# Mutating a minibinder against an ABC transporter domain

The target was an ABC transporter domain-containing protein from the Terrabacteria group.

Target sequence: MIEVANLTTAYKKKKVLDDVSIMIDKEEKCALIGRNGAGKSTFIHSLLNLLPITNGKILINGIDHKRNEWKKHVAYLPEKFQLYPHLTGEENLRFFASLNTSKIDEKRIEEILKLVHLWEARNVKSKQYSKGMLQRLGLGIMLYYDAKILILDEPTSGLDPMGRADILSILRSLHDKTILLSSHHLDEVKQLCTHIAYLENGKITKYSIAEFESIFMGEGKR

Starting binder sequence: SDEKVVEFAEEFAIFIFMAVDDEKQDKILKKLIKAAEEGAYDILTEEDIKELLKLFKKAKKKL

The two are predicted to dock like this:
């Protein structure tokens, strides 16, 4: 689903990724793990063609990332996002749903608001939402179009333990999705993912969860 | 104002970028995201700003 070959990219004239090759398979749930500032968001923004790459090739669902046709297959939740605070939860969802269609799917609106546990609060202005409610609304917005590939940047960041559990529970309930999420919390990754893309020193190496634990968590060295 | 729309927009523009399926709007939103990231909004033309405002107005009519 996501194929990266020999990716080199820079951010503000500093090389951040250096000859990275990785594949994320159909319906695979992969965590991008690394320290803050290691280049996780640079990698994601390169995939989305938001940051020009220096070298390499990126295919999303077999489509070159420099073309726009991959966008209908991908939903993205940025680490930080802002919604219209004076609109209700439902109104925010409708606003973003309307950007790509002339007709809003009313059943889909209801399904999404229920999925992210905001149906009862749907008529409350989002400026009155907790941080966790705002995060779940953002997740609902990304899920509206039912894309097969989900890319999430630190989706539990800034939440208390209950809020983190809510986000992970929603993501675990999704079926037939390819998921790439960035995180630096291995305990969260193990609840959701089967593989880890470990980012260190401008390189990304892919492991199964078992391989990663063996190498980095107690038994082995690499 | 137009500047407030632009200044507000990096995180918001990314959401909009992912939602739109129009090549012209896509190009303008990439410019907006880059402008917001670098703090250099002079790369947006008056026509770019008009297109952004038109998109937002159309979406708000459907609320």
């Amino acid at each position: 689903m996501i194929e990266v070959a020999n990716l080199t990219t820079a951010y503000k004239k500093k090389k951040v990724l250096d000859d990275v090759s990785i594949m994320i398979d159909k319906e695979e749930k992969c965590a991008l793990i690394g320290r803050n500032g290691a280049g996780k968001s640079t990698f994601i923004h390169s995939l989305l063609n938001l940051l020009p790459i220096t070298n390499g090739k990126i295919l999303i669902n077999g489509i070159d990332h420099k073309r726009n046709e991959w966008k209908k297959h991908v939903a993205y939740l940025p680490e930080k996002f802002q919604l219209y605070p004076h609109l209700t939860g439902e109104e925010n969802l409708r606003f973003f749903a309307s950007l790509n269609t002339s007709k809003i799917d009313e059943k889909r609106i209801e399904e999404i608001l229920k999925l992210v546990h905001l149906w009862e609060a749907r008529n409350v202005k989002s400026k009155q939402y907790s941080k966790g409610m705002l995060q779940r609304l953002g997740l609902g917005i990304m899920l509206y179009y039912d894309a097969k590939i989900l890319i999430l940047d630190e989706p539990t960041s800034g939440l208390d333990p209950m809020g983190r559990a809510d986000i992970l529970s929603i993501l675990r309930s999704l079926h037939d999705k390819t998921i790439l999420l960035s995180s630096h919390h291995l305990d969260e990754v193990k609840q959701l993912c089967t593989h880890i893309a470990y980012l260190e020193n401008g390189k990304i190496t892919k492991y199964s969860i078992a391989e990663f634990e063996s190498i980095f968590m107690g038994e082995g060295k690499r | 104002s137009d500047e407030k729309v632009v200044e507000f927009a990096e995180e918001f523009a990314i959401f909009i970028f992912m939602a739109v399926d129009d090549e012209k709007q896509d190009k303008i939103l990439k410019k907006l995201i880059k402008a917001a990231e670098e703090g250099a909004y002079d790369i947006l033309t008056e026509e770019d700003i008009k297109e952004l405002l038109k998109l937002f107005k159309k979406a708000k009519k459907k609320l």

Every structure here was predicted, and every binding outcome was inferred from those predictions rather than measured.

## Step 1: L55G

Binder Leu55, in helix 3, rested against target Leu99. The predicted effect of L55G on binding was unfavorable, so the starting design remained the parent sequence. The variant could not be placed reliably on the target. Glycine probably gave up a hydrophobic contact and loosened the helix.

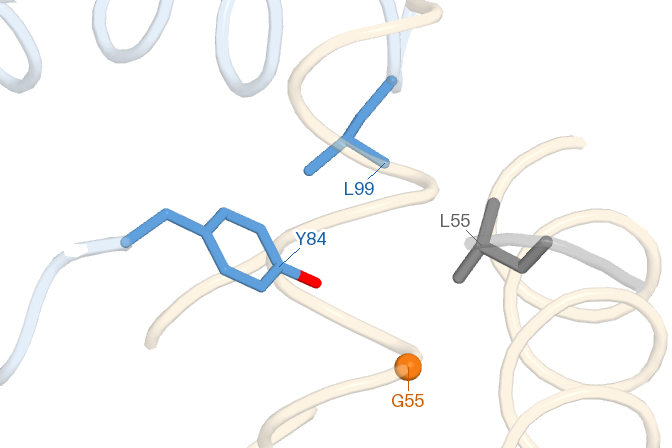
L55G overlaid on the parent pose, with the old side chain gray, the new residue orange, and target Tyr84 and Leu99 blue. These views use one predicted model apiece and draw its polar contacts as dashes; only those that persist from model to model count as bonds in the text.

## Step 2: E37R

Binder Glu37, in helix 2, hydrogen-bonded to target Tyr11. E37R seemed to leave predicted affinity higher, and it entered the parent sequence. Arginine hydrogen-bonded to target His45 and the Leu50 backbone, while binder Lys60 gained contact with target Tyr84. Its long side chain probably offered donors to acceptors that glutamate could not use.

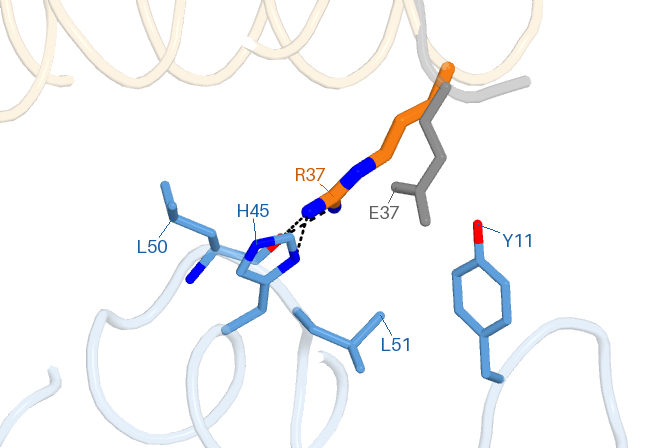
E37R with target Tyr11, His45, Leu50 and Leu51.

## Step 3: R37G

R37G removed the binder side chain that bonded to target His45 and Leu50. Against the parent sequence, the variant lost heavily on predicted affinity. No dependable binding mode emerged, plausibly because glycine sacrificed both the hydrogen bonds and some helix stability.

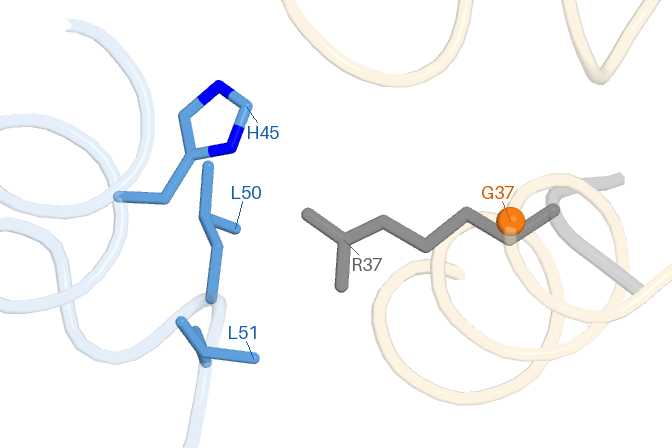
R37G with target His45, Leu50 and Leu51.

## Step 4: K30G

Binder Lys30, in helix 2, only grazed target Asn49. With K30G, recognition of the target was predicted to deteriorate sharply. The binder's placement became uncertain. So faint a contact hardly explained this, and glycine may instead have destabilized the helix.

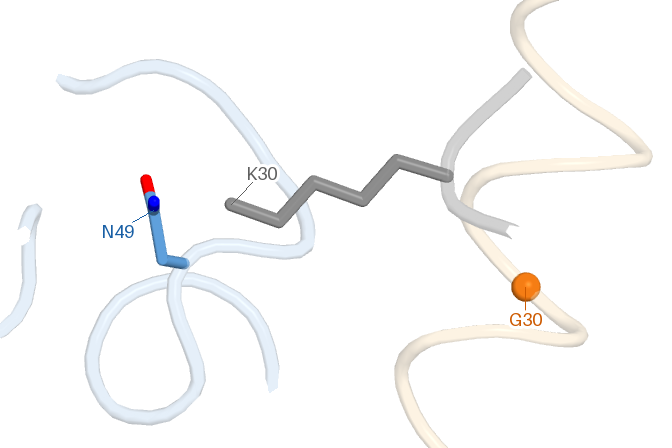
K30G overlaid on the parent pose, with target Asn49.

## Step 5: F15Y

Binder Phe15, in helix 1, nestled among target Leu77, Pro78, Phe81, Phe96, Gly138 and Ile141. If F15Y were made, the prediction suggested, binding would be severely compromised. No reliable complex was found. This largely nonpolar pocket probably lacked either room or a hydrogen-bond partner for the added hydroxyl.

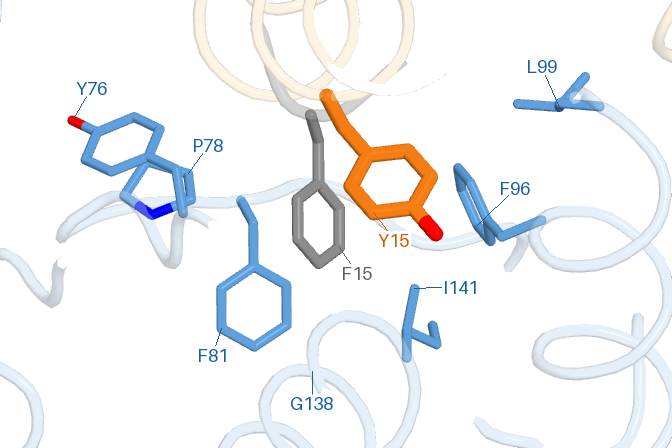
F15Y with target residues including Pro78, Phe81, Phe96, Gly138 and Ile141.

## Step 6: V20F

Binder Val20, in the loop after helix 1, hydrogen-bonded through its backbone to target Lys71. The computed effect of V20F on binding was strongly unfavorable. The variant had no well-defined pose, perhaps because the bulky ring disturbed the loop shape that presented this backbone.

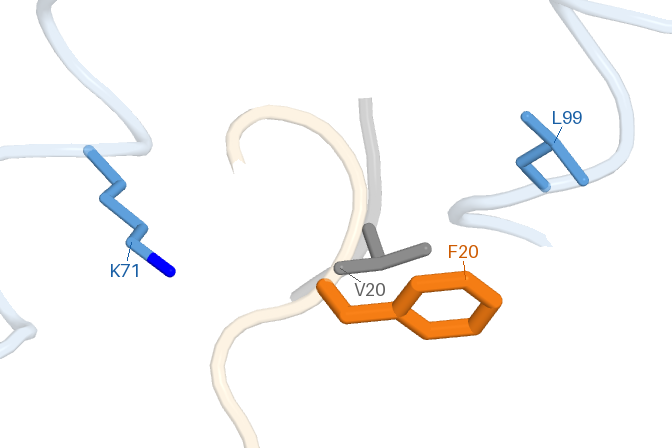
V20F with target Lys71 and Leu99.

## Step 7: R37I

R37I put a branched hydrocarbon where binder Arg37 bonded to target His45 and Leu50. It appeared to leave modelled affinity far lower, with no trustworthy pose. Like glycine, isoleucine lacked the side-chain hydrogen bonding available to glutamate and arginine, suggesting that this site needed a long polar residue.

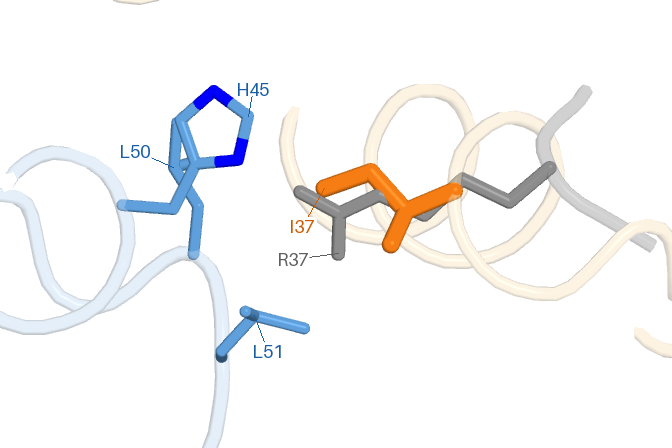
R37I with target His45, Leu50 and Leu51.

## Step 8: I14F

Binder Ile14, in helix 1, lay against target Leu50 and Tyr76. Compared with the parent sequence, I14F lost by a wide margin on computed affinity. Its position on the target was unresolved. Although still hydrophobic, the rigid ring was probably too large for the space.

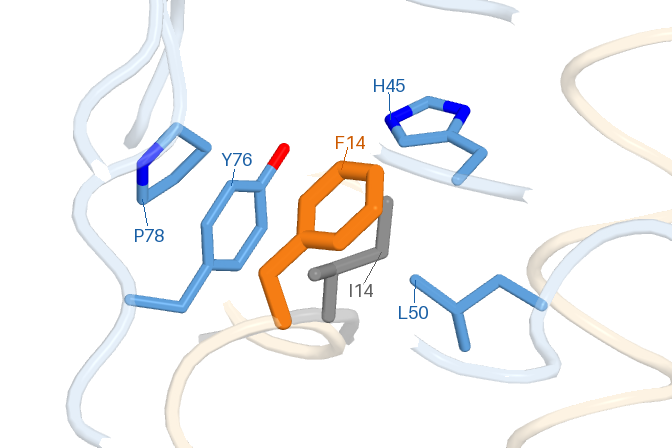
I14F with target His45, Leu50, Tyr76 and Pro78.

## Step 9: M18K

Binder Met18, in helix 1, touched target Leu48, Trp70, Val74 and Tyr76. Under M18K, recognition was expected to deteriorate greatly. No convincing arrangement remained. Lysine had similar reach, but burying its charge among nonpolar groups likely cost too much in lost hydration.

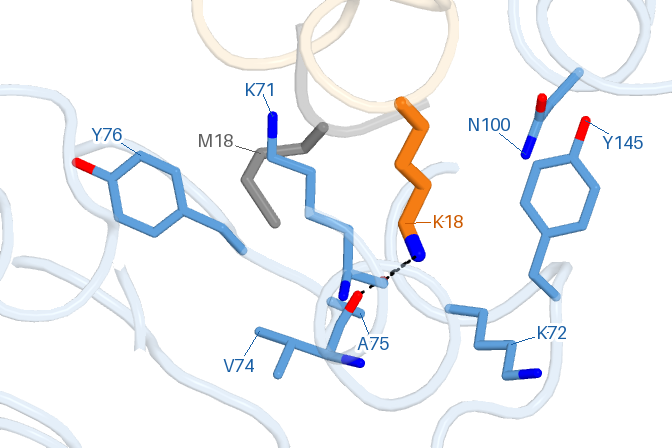
M18K with target residues including Lys71, Val74, Ala75 and Tyr76.

## Step 10: D22L

Binder Asp22, in the loop before helix 2, had no lasting target contact. Were D22L made, predicted binding would be badly compromised. The pose became unreliable, which the contacts did not explain. Aspartate may have stabilized the turn or the start of the helix.

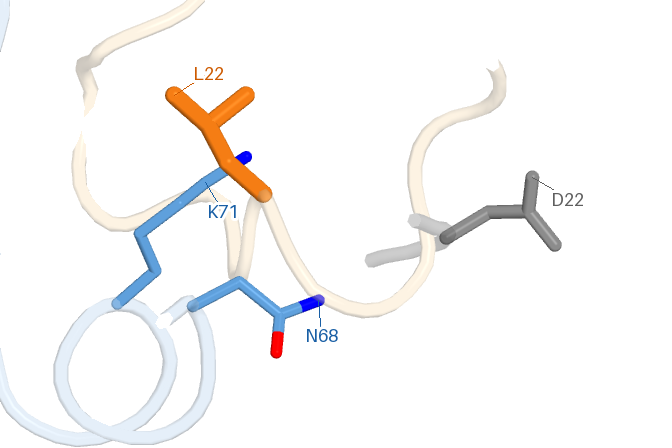
D22L overlaid on the parent pose, with target Asn68 and Lys71.

## Step 11: K4E

Binder Lys4, early in helix 1, made no consistent contact with the target. The predicted effect of K4E on binding was favorable, and it joined E37R in the parent sequence. Glu4 made no consistent contact either, so any explanation was indirect, such as a negative charge suiting the helix's amino-terminal end.

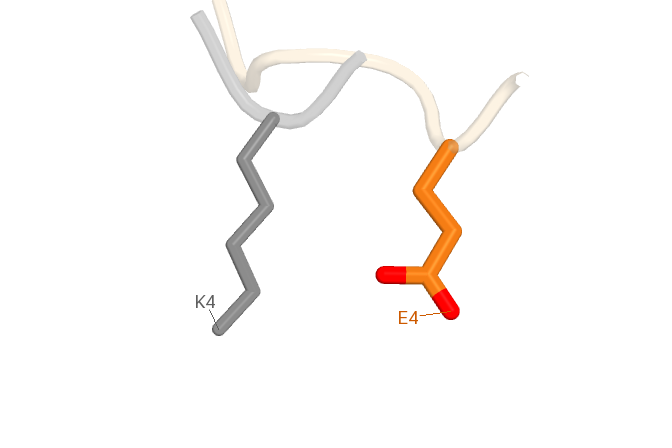
K4E with the old binder overlaid on the new pose and no target residue near enough to draw.

## Step 12: V20P

V20P altered the binder loop residue whose backbone bonded to target Lys71. It seemed to leave predicted affinity much lower. The binder adopted a different pose, in which Pro20 lacked that bond and merely brushed target Asn100. As with phenylalanine, a distorted loop was a plausible cause.

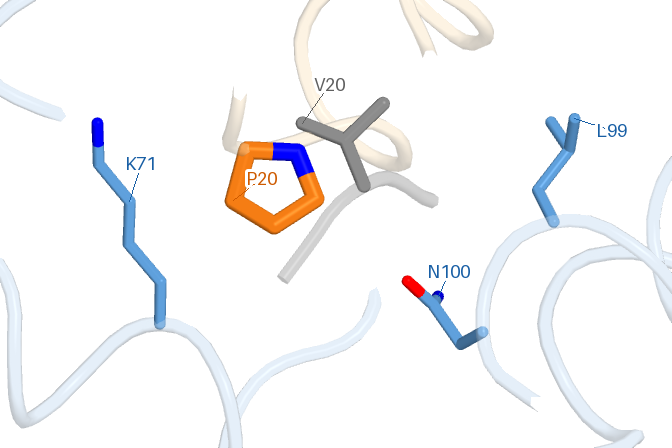
V20P with target Lys71, Leu99 and Asn100.

## Step 13: F12N

Binder Phe12, in helix 1, contacted target Gln82, Tyr84 and Phe96. Against the parent sequence, F12N won on predicted affinity and was carried forward. Asn12 sat against target Phe81 and Gln82 and hydrogen-bonded to the Gln82 backbone. Binder Phe8 gained packing with target Gln82, Leu83 and Tyr84, while binder Glu11 and Phe56 lost contact with target Lys80 and Leu99, respectively. The smaller amide probably satisfied the target loop's backbone and let Phe8 move in.

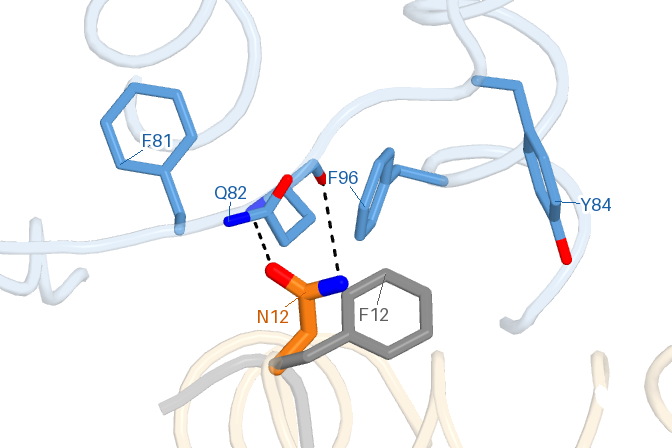
F12N with target Phe81, Gln82, Tyr84 and Phe96.

## Step 14: F56W

Binder Phe56, in helix 3, leaned on target Phe95. With F56W, recognition was predicted to worsen drastically. The complex could no longer be modelled with confidence. The larger indole may have crowded the interface or the binder's own core.

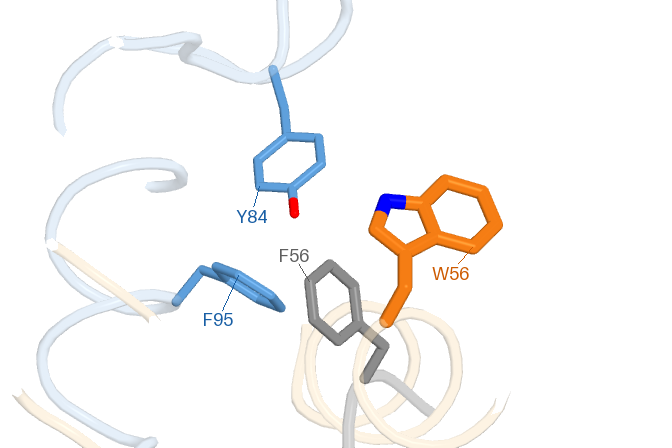
F56W with target Tyr84 and Phe95.

## Step 15: D21L/L63D

Binder loop residue Asp21 touched target Asn100 and hydrogen-bonded to the side chain and backbone of Thr101. The binder's terminal Leu63 lay against target Leu87, Glu91, Arg94 and Phe95. If D21L/L63D were made, modelled binding would be greatly compromised. No credible pose resulted. One mutation removed a hydrogen-bonding group and the other put charge into a packed site near target Glu91, so either or both could have been responsible.

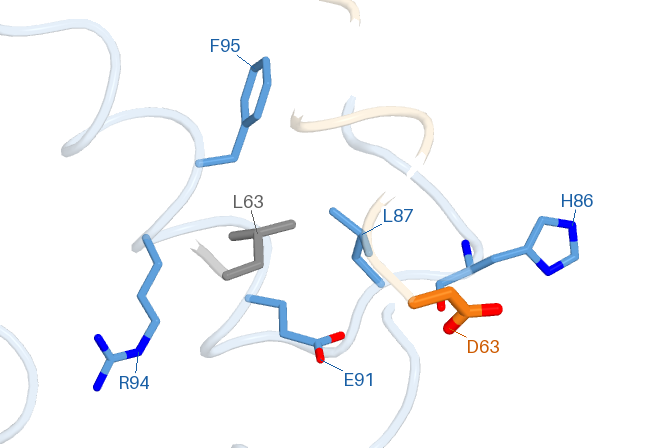
L63D overlaid on the parent pose, with target His86, Leu87, Glu91, Arg94 and Phe95.

## Step 16: L55I

L55I exchanged binder Leu55, still against target Leu99, for its isomer. The computed effect on binding was highly unfavorable. Ile55 scarcely reached Leu99. Together with the glycine result, this suggested that leucine's shape mattered, although the weakened contact did not explain so large a loss.

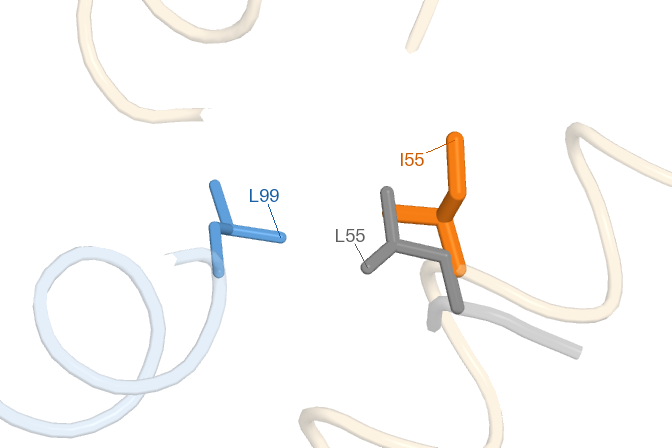
L55I with target Leu99.

## Step 17: E10K/F17W

In binder helix 1, Glu10 had no persistent target contact, while Phe17 touched target Leu50 and Lys71 and bonded to Lys71 through its backbone. E10K/F17W appeared to leave predicted affinity higher, and both mutations were kept.

Lys10 likewise found no steady partner. Trp17 retained the old contacts and added target Leu48 and Trp70. Binder Ile14 exchanged target His45 for Pro78, binder Met18 exchanged target Val74 for Ala75, and binder Lys30 gained target Leu50. Broader hydrophobic coverage by the indole was a plausible reason, but neither mutation was tested alone.

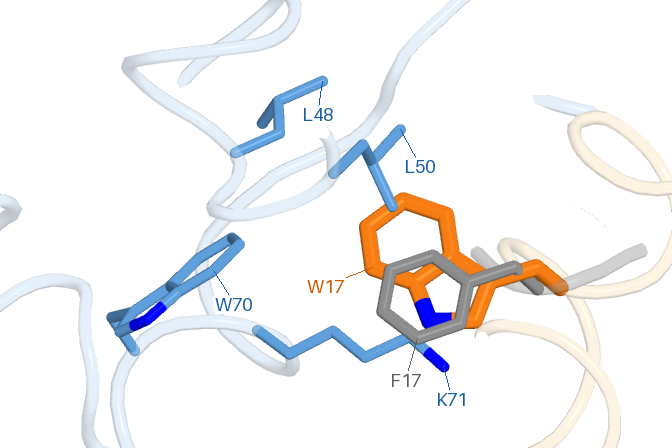
F17W with target Leu48, Leu50, Trp70 and Lys71.

## Step 18: F8Y

Binder Phe8, in helix 1, contacted target Gln82, Leu83, Tyr84 and Phe96. Against the parent sequence, F8Y roughly tied on predicted affinity and was not adopted. Tyr8 kept target Gln82 and Tyr84 and hydrogen-bonded to the Gln82 backbone, but lost Leu83 and Phe96. Binder Phe15, Ala19 and Phe56 gained target Leu83, Phe96 and Tyr84, respectively, while binder Lys30 lost target Leu50. The gains and losses may have cancelled.

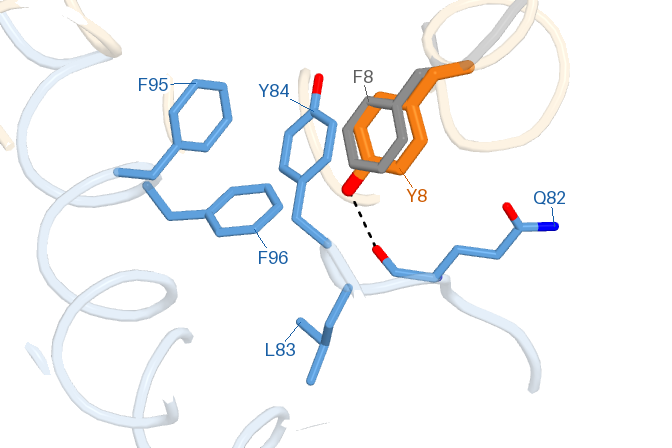
F8Y with target Gln82, Leu83, Tyr84, Phe95 and Phe96.

## What the predictions favored

The best design carried K4E/E10K/F12N/F17W/E37R. Its interface was confidently modelled, and its predicted binding was far better than that of the starting design.

Final binder sequence: SDEEVVEFAKENAIFIWMAVDDEKQDKILKKLIKAAREGAYDILTEEDIKELLKLFKKAKKKL

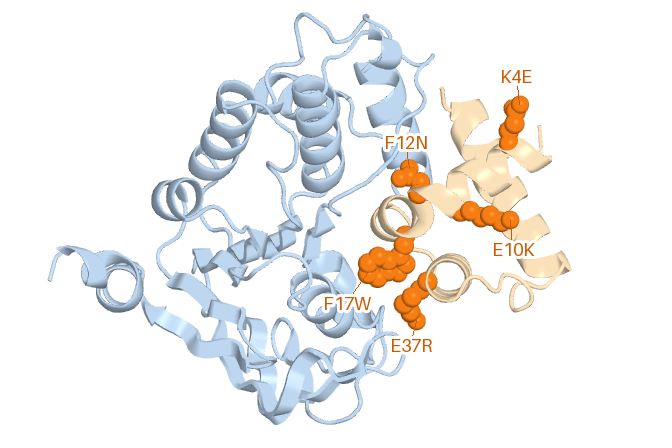
The final complex, with the target pale blue, the binder pale orange and side chains that differ from the start as orange spheres.

The predictions favored a closely fitted hydrophobic face on binder helix 1: Phe15 in the pocket around target Phe81 and Phe96, Ile14 and Met18 against target Tyr76, and an aromatic ring at position 8. Trp17, introduced alongside Lys10, extended this face to target Leu48 and Trp70. Binder Leu55, Phe56 and Leu63 supplied further nonpolar packing around target Phe95 and Leu99.

Around these patches, they favored polar side chains able to reach the target's backbone: binder Asn12 to target Gln82, Arg37 to target Leu50 and possibly Asp21 to target Thr101. They also preferred binder Val20 and Asp22 in the loop and Glu4 away from the interface.

The predictions argued against a hydroxyl at binder position 15, lysine at 18, larger rings at 14 or 56, phenylalanine or proline at 20, isoleucine at 37 or 55, and glycine at the helical positions tried.